# A minibinder against a Campylobacter CoA-binding protein

The target is a CoA-binding domain-containing protein from Campylobacter, possibly just one domain of it. Its site consists mostly of loops and helices, combining a serine-rich stretch, hydrophobic patches and several charged side chains.

Target sequence: MRDILNSMKNIAVVGFSPDASKSSNIVGNYLIDQGFNVYPVYPKEGEIRGHKIYQRLTDIKDMIDTVVMFRKGEFALTLLEEVKTVGAKNFWLQLGIINDEAKQKAEEFGINFIQDACIMIEHKKEK

Starting binder, 65 residues in three helices: NMPNLDNLSDEEFKQILDRYISLRLKGEKLSEEEKKFYAEFQIKYMPRMGAELRKRGIDITDVFY

Computed backbone of the complex, before any changes:
């Protein structure tokens, strides 16, 4: 856990809703506030705090080390293939999101995998 | 109009959570004031909200995301 958190710099947040009442917006904004380079990925065009919203993870041309997913667990395998394609080292499924098949595949790809945990809560514990 | 979120009793917490669940499952549009209130509620109580949703058998992703 600590090693993953310390490796994060460029974070794609998949499901970063622009709706301020949603947990994905709250957590995404927390990551921006902490000084991470955050890349929102959401099907609606626009910006979040000056950060361009990307339609797909693979549309991001900058280096991404970490992908955080706020989508239902059934999408984790598809997103994992994109995580591998962009060269990200960390794949994080948020609180309440579990996919044990994606966990197994991430281990096969050498990708650090976290599920069923809130990245904001874990980051606050470490500092 | 909006309740104070400090030092909630268990009953107060559950009443606020029940309303939030109802709004989210119905897909109701929140006012800007309601958005701020429920954002603060989530910040203060997210682990407890998650535990309660699991206890009730409610998919957390249907409420939080």

All complex structures here are predicted, and effects on binding are computed from them rather than measured. Each mutant is made from the parent, the best binder so far.

## Helix 3 and neighbouring contacts

Against the starting parent, K14F+I60L likely wins on binding. Binder Ile60, in helix 3, rests against target Gly96, and leucine adds contact with target Leu95. Position 14, in helix 1, has no lasting target contact as either residue. Leucine's different branching may fit this loop better, although the two mutations are not tested separately. Both are carried forward.

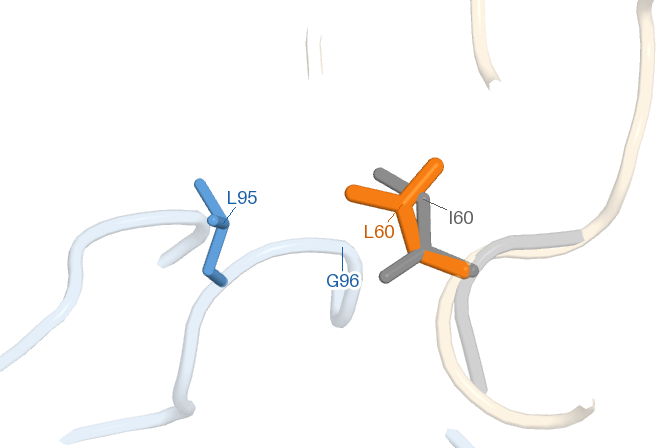
I60L beside target Leu95 and Gly96, with the old side chain gray, the new one orange and target residues blue. The close-ups each come from a single predicted structure, whose polar contacts are dashed; the description keeps to bonds found in a majority of the models.

The I43E+F64M mutant looks, in the model, like a far worse binder than the parent. Binder Ile43 lies against target Ile26, while binder Phe64 touches target Ser23 and shares a backbone hydrogen bond with it. The mutant cannot be placed reliably on the target, so its contacts offer no explanation and neither mutation can be singled out. The parent stays.

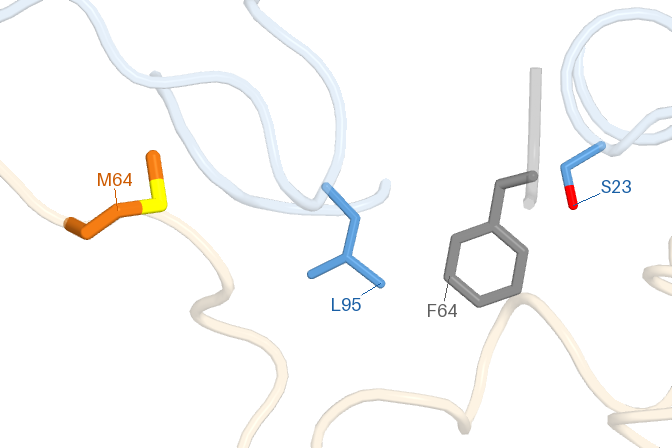
F64M laid onto the parent's pose, near target Ser23 and Leu95.

With D59T+L60W, predicted affinity for the target drops sharply. In the parent, Asp59 forms a salt bridge with target Lys72, and Leu60 fits against target Leu95 and Gly96. No dependable binding mode emerges for the mutant. The lost charge, the bulk of tryptophan or both may be responsible, and neither mutation is kept.

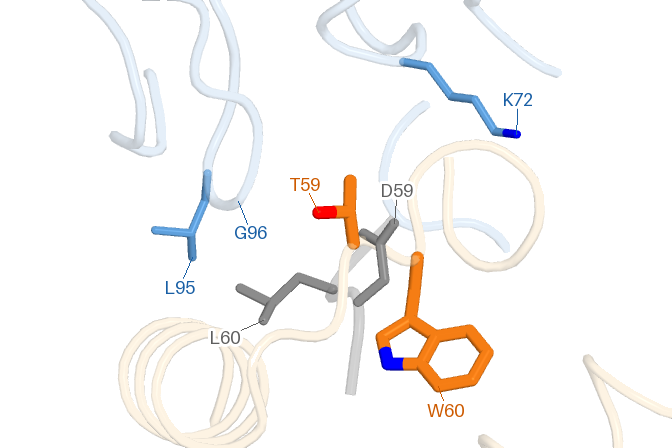
D59T+L60W with target Lys72, Leu95 and Gly96.

The T61S+D62K mutant's predicted engagement with the target fades severely. Binder Thr61 hydrogen-bonds to target Lys72 and touches target Ile97, while binder Asp62 pairs with the same lysine. The mutant's position is uncertain, but serine lacks threonine's methyl group, and the charge reversal plausibly turns attraction into repulsion. The pair is dropped.

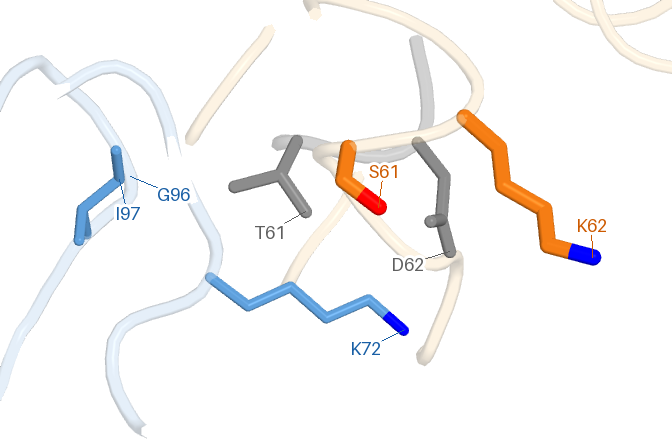
T61S+D62K with target Lys72, Gly96 and Ile97.

## Around the target's serine-rich stretch

Following R24Y+Y65W, computed affinity falls far below the parent's. Binder Arg24 forms a salt bridge with target Asp19 and hydrogen bonds with target Ser21. The binder's terminal Tyr65 nestles among target Ser23, Ser24, Phe70 and Ile97, and hydrogen-bonds to the backbone of target Leu95. Either set of contacts may be disrupted, but there is no trustworthy mutant complex to inspect. The parent is retained.

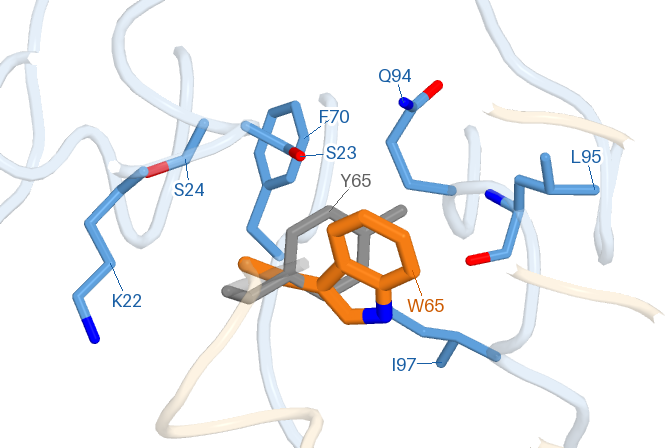
Y65W among target Ser23, Ser24, Phe70, Gln94, Leu95 and Ile97.

The predicted affinity conferred by R24S+K35S trails that of the parent. Binder Ser24 loses arginine's contacts with target Asp19, Ser21 and Lys22. Binder Lys35 leans on target Ser21, whereas serine only grazes that residue and target Ala20. Elsewhere, binder Gln42 gains a hydrogen bond to the backbone of target Ser23, and the backbone of binder Tyr65 loses one to target Lys22. The serines seem too short to span the gap and are not kept.

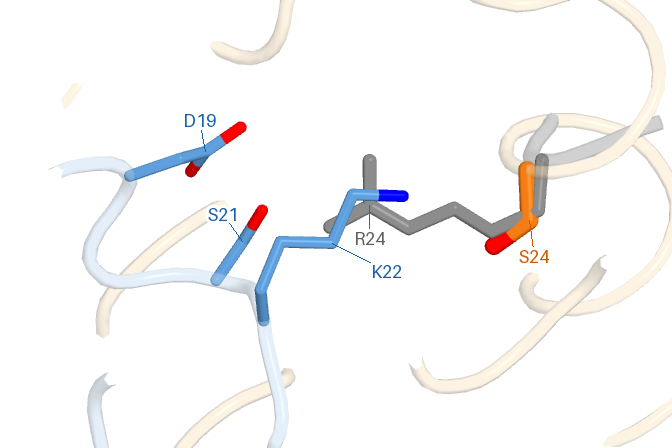
R24S near target Asp19, Ser21 and Lys22.

Against the parent, R24E+M46F is expected to lose heavily on binding. Glutamate would put a negative charge near target Asp19, arginine's former partner. Phenylalanine would put a rigid ring where the binder's flexible Met46 fits against target Leu95, Cys118 and Ile121. Both are plausible penalties, but no settled pose is available to distinguish them. The parent stands.

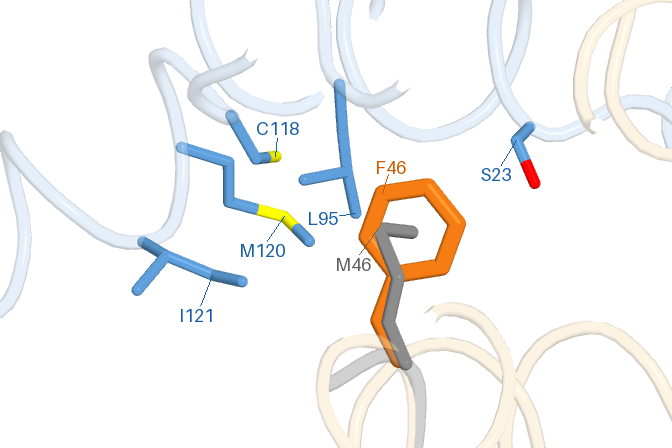
M46F with target Ser23, Leu95, Cys118, Met120 and Ile121.

The modelled Y20N+Q42L mutant looks like a much worse binder than the parent. Binder Tyr20 and Gln42 both hydrogen-bond to the backbone of target Ser21, and the glutamine also bonds to target Ser23. Asn20 makes no persistent contact, while Leu42 touches target Ser23 and Ile26 without bonding. Binder Arg24 also loses a bond to target Ser21, and binder Phe64 loses its packing against target Ser23. The thinned polar network may explain the decline, and the pair is set aside.

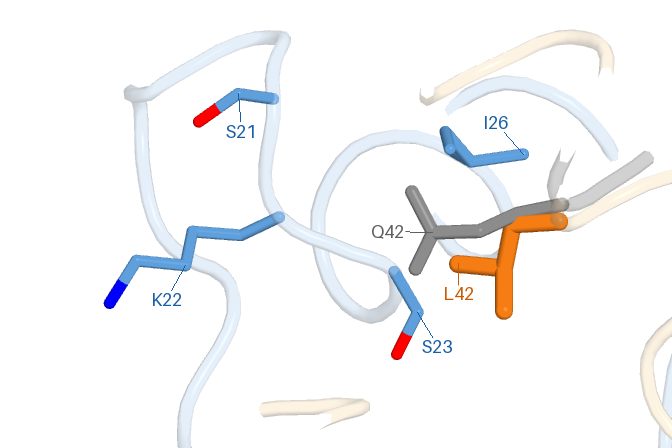
Q42L with target Ser21, Lys22, Ser23 and Ile26.

With Y20L+F64M, affinity for the target is predicted to increase. Binder Leu20 gives up tyrosine's bond to target Ser21, while Met64 preserves both packing and the backbone bond with target Ser23. The backbone of binder Tyr65 switches its hydrogen bond from target Lys22 to target Ser24. These contacts do not clearly explain the gain, but they suggest that Tyr20's bond is dispensable. This mutant becomes the parent.

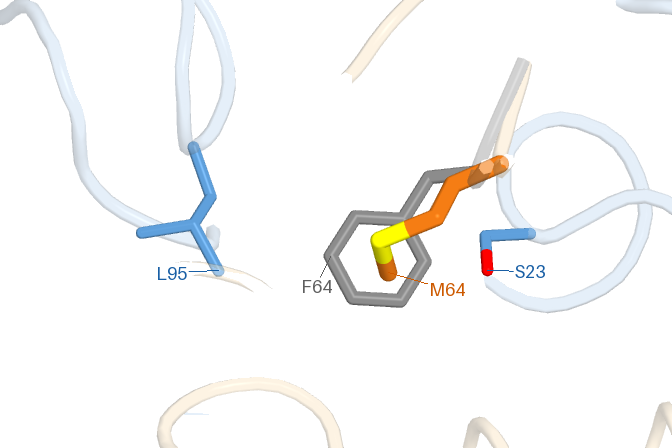
F64M beside target Ser23 and Leu95.

## Helix 2 and the C-terminal residue

The M46Q mutant's modelled engagement with the target fades. Binder Met46 sits against target Leu95, Cys118 and Ile121, whereas glutamine only brushes these residues and target Ser23 and Val27. The two side chains are similar in length, which suggests that a polar amide suits this hydrophobic patch poorly. Methionine stays.

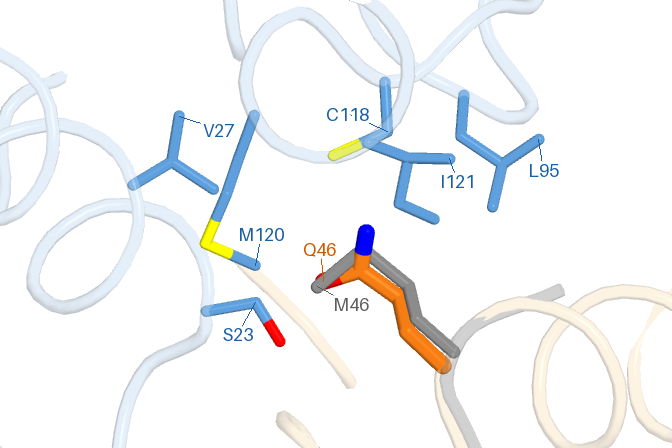
M46Q among target Ser23, Val27, Leu95, Cys118 and Ile121.

Following Y65Q, predicted affinity is roughly maintained relative to the parent. Glutamine keeps contact with target Ser24 and Phe70 but loses tyrosine's contacts with target Gln94, Leu95 and Ile97. It instead hydrogen-bonds with target Gly15, Lys22, Ser23 and Ser24. Nearby, target Ser23 loses a bond to binder Gln42 and gains one to the backbone of binder Met64. New polar contacts seem to offset the lost ones, and the parent keeps tyrosine.

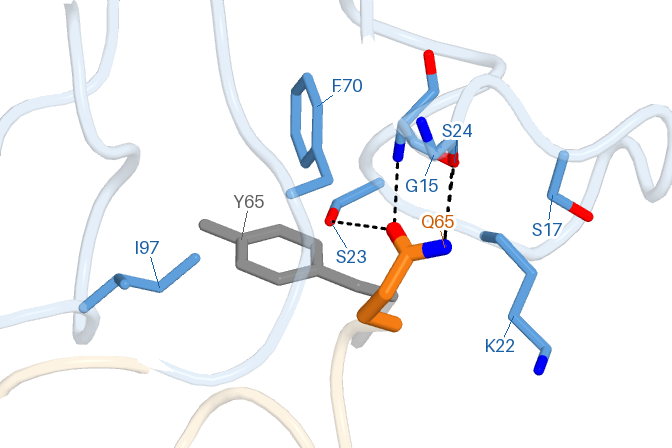
Y65Q with target Gly15, Lys22, Ser23, Ser24, Phe70 and Ile97.

The computed affinity conferred by M46Y+R54Y trails the parent's by a wide margin. Tyrosine at position 54 cannot reproduce arginine's salt bridge with target Asp116, and at position 46 it may crowd the patch that methionine fills. The mutant finds no convincing placement, so both explanations remain inferences. Neither mutation is adopted.

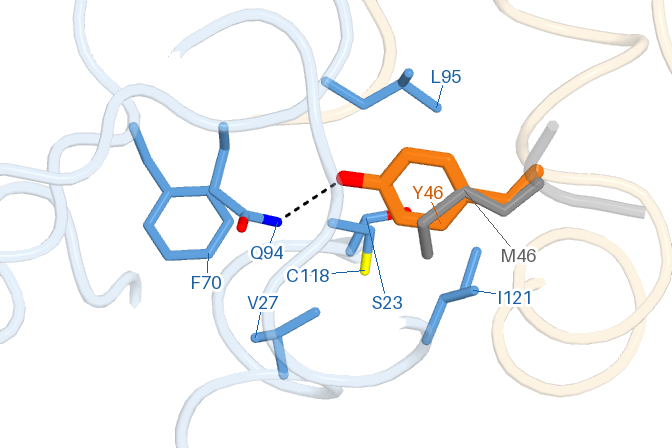
M46Y with target Val27, Phe70, Gln94, Leu95, Cys118 and Ile121.

Against the parent, K35R is predicted to lose badly on binding. Lysine and arginine both lie against target Ser21, and both are positive. The contacts do not explain so large a loss from so conservative a mutation. Lysine is retained.

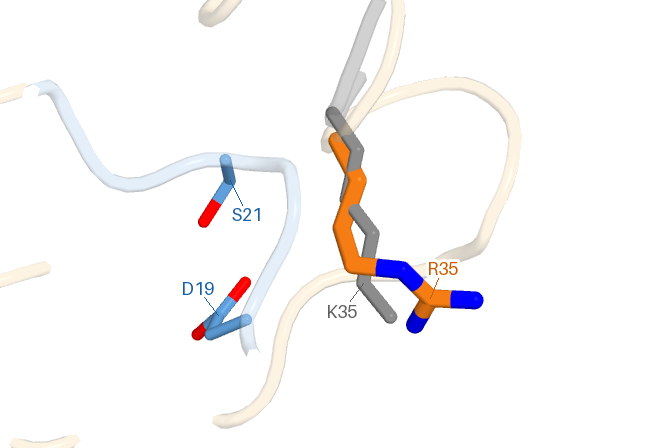
K35R near target Asp19 and Ser21.

The K35A+Q42N mutant looks, by prediction, like a far worse binder than the parent. Binder Ala35 scarcely reaches target Ser21. Asn42, one methylene shorter than glutamine, only skims target Ser21 and Ser23 and loses the hydrogen bonds to them. Binder Met64 trades packing against target Ser23 for another hydrogen bond. Lost reach at one or both mutated positions is a plausible cause, and the parent is unchanged.

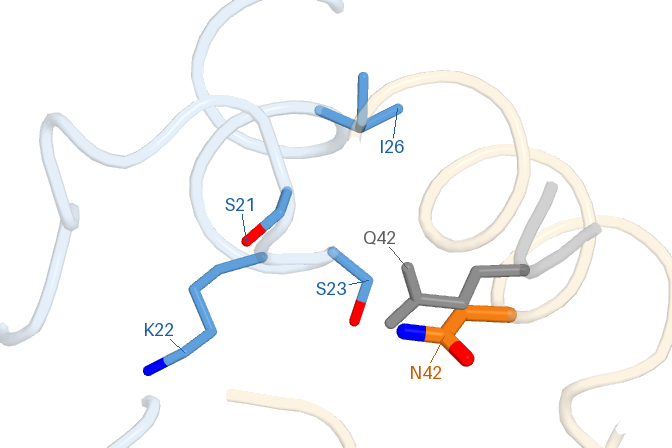
Q42N with target Ser21, Lys22, Ser23 and Ile26.

With M49I, affinity for the target is expected to increase. Neither methionine nor isoleucine at this helix 2 position holds a contact with the target. An effect on the binder's own packing is possible, but the interface does not account for the result. Ile49 is carried forward.

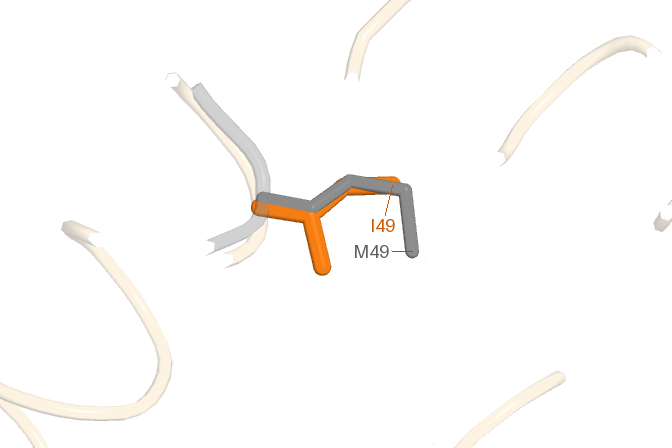
M49I, with no target residue close enough to be drawn.

The I43E+P47L mutant's predicted engagement with the target intensifies. Binder Glu43 keeps isoleucine's contact with target Ile26 and adds a salt bridge to target Lys124. Binder Leu47 keeps proline's contact with target Ile121 and extends to target Leu95. Together these gains may outweigh a lost bond between binder Gln42 and the backbone of target Ser23. I43E fares poorly in its earlier pairing, so the surrounding sequence appears to matter. Both mutations join the parent.

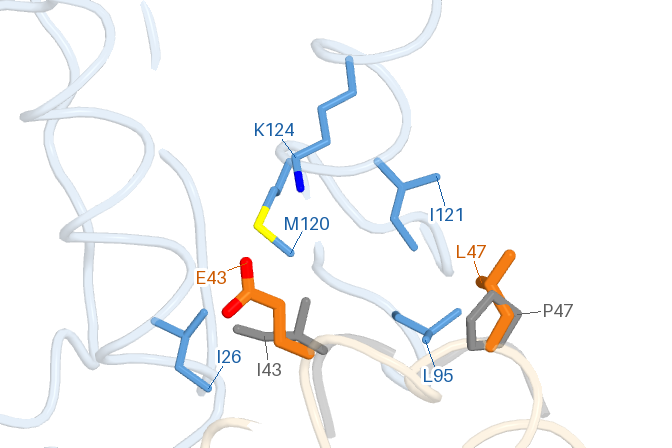
I43E+P47L with target Ile26, Leu95, Met120, Ile121 and Lys124.

## Helix 1 and the adjoining loop

Following R24K+L30F, computed affinity decreases steeply relative to the parent. Binder Lys24 keeps arginine's hydrogen bonds to target Ser21 but no longer lies against target Lys22. Binder Phe30 presses on target Ser21, which leucine only grazes, and binder Glu43 gains contact with target Met120. These modest shifts leave the size of the loss unexplained. The pair is discarded.

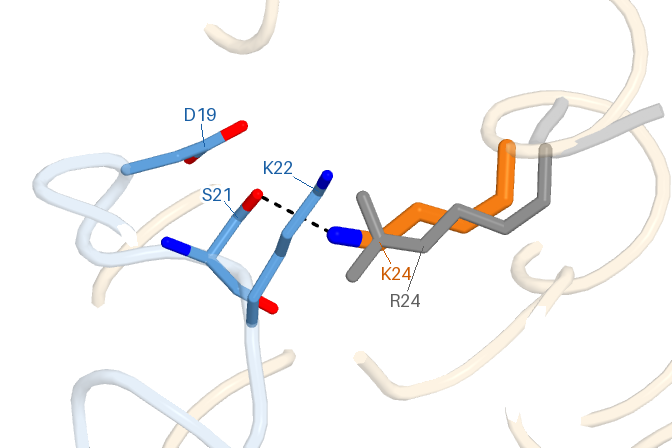
R24K near target Asp19, Ser21 and Lys22.

## The whole interface

The best design carries K14F+Y20L+I43E+P47L+M49I+I60L+F64M. It is predicted to bind far better than the starting binder, with a confidently modelled interface.

Final sequence: NMPNLDNLSDEEFFQILDRLISLRLKGEKLSEEEKKFYAEFQEKYMLRIGAELRKRGIDLTDVMY

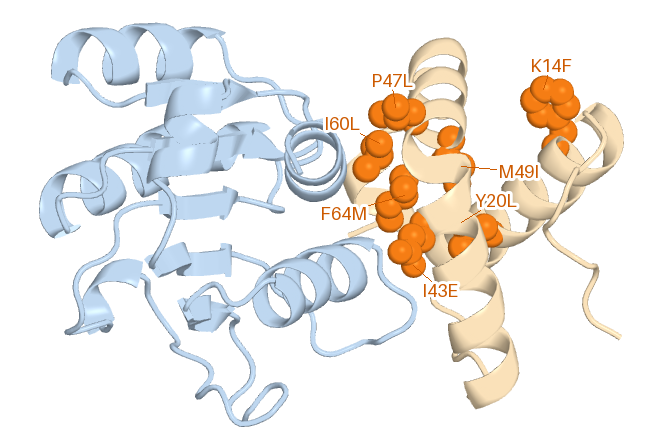
The final complex, with the target pale blue, the binder pale orange and side chains that differ from the start as orange spheres.

Along target Ser21 to Ser23, the predictions favor long polar side chains: binder Arg24 and Gln42 for hydrogen bonds, and Lys35 for packing. Over target Leu95, Gly96, Cys118 and Ile121, they favor nonaromatic hydrophobic residues, namely binder Met46, Leu47 and Leu60. Binder Met64 holds a backbone bond to target Ser23, and position 65 accepts either tyrosine's packing or glutamine's hydrogen bonds.

The favored design also matches charges. Binder Asp59 and Asp62, helped by Thr61, meet target Lys72, binder Arg54 meets target Asp116, and binder Glu43 meets target Lys124.

Single mutations argue against glutamine at binder position 46 and arginine at 35. Less certainly, since the evidence comes from paired mutations, the predictions also disfavor replacing binder Arg24 or Gln42, shortening Lys35, placing aromatic rings at 46 or 60, and removing or reversing the charges at 54, 59 and 62.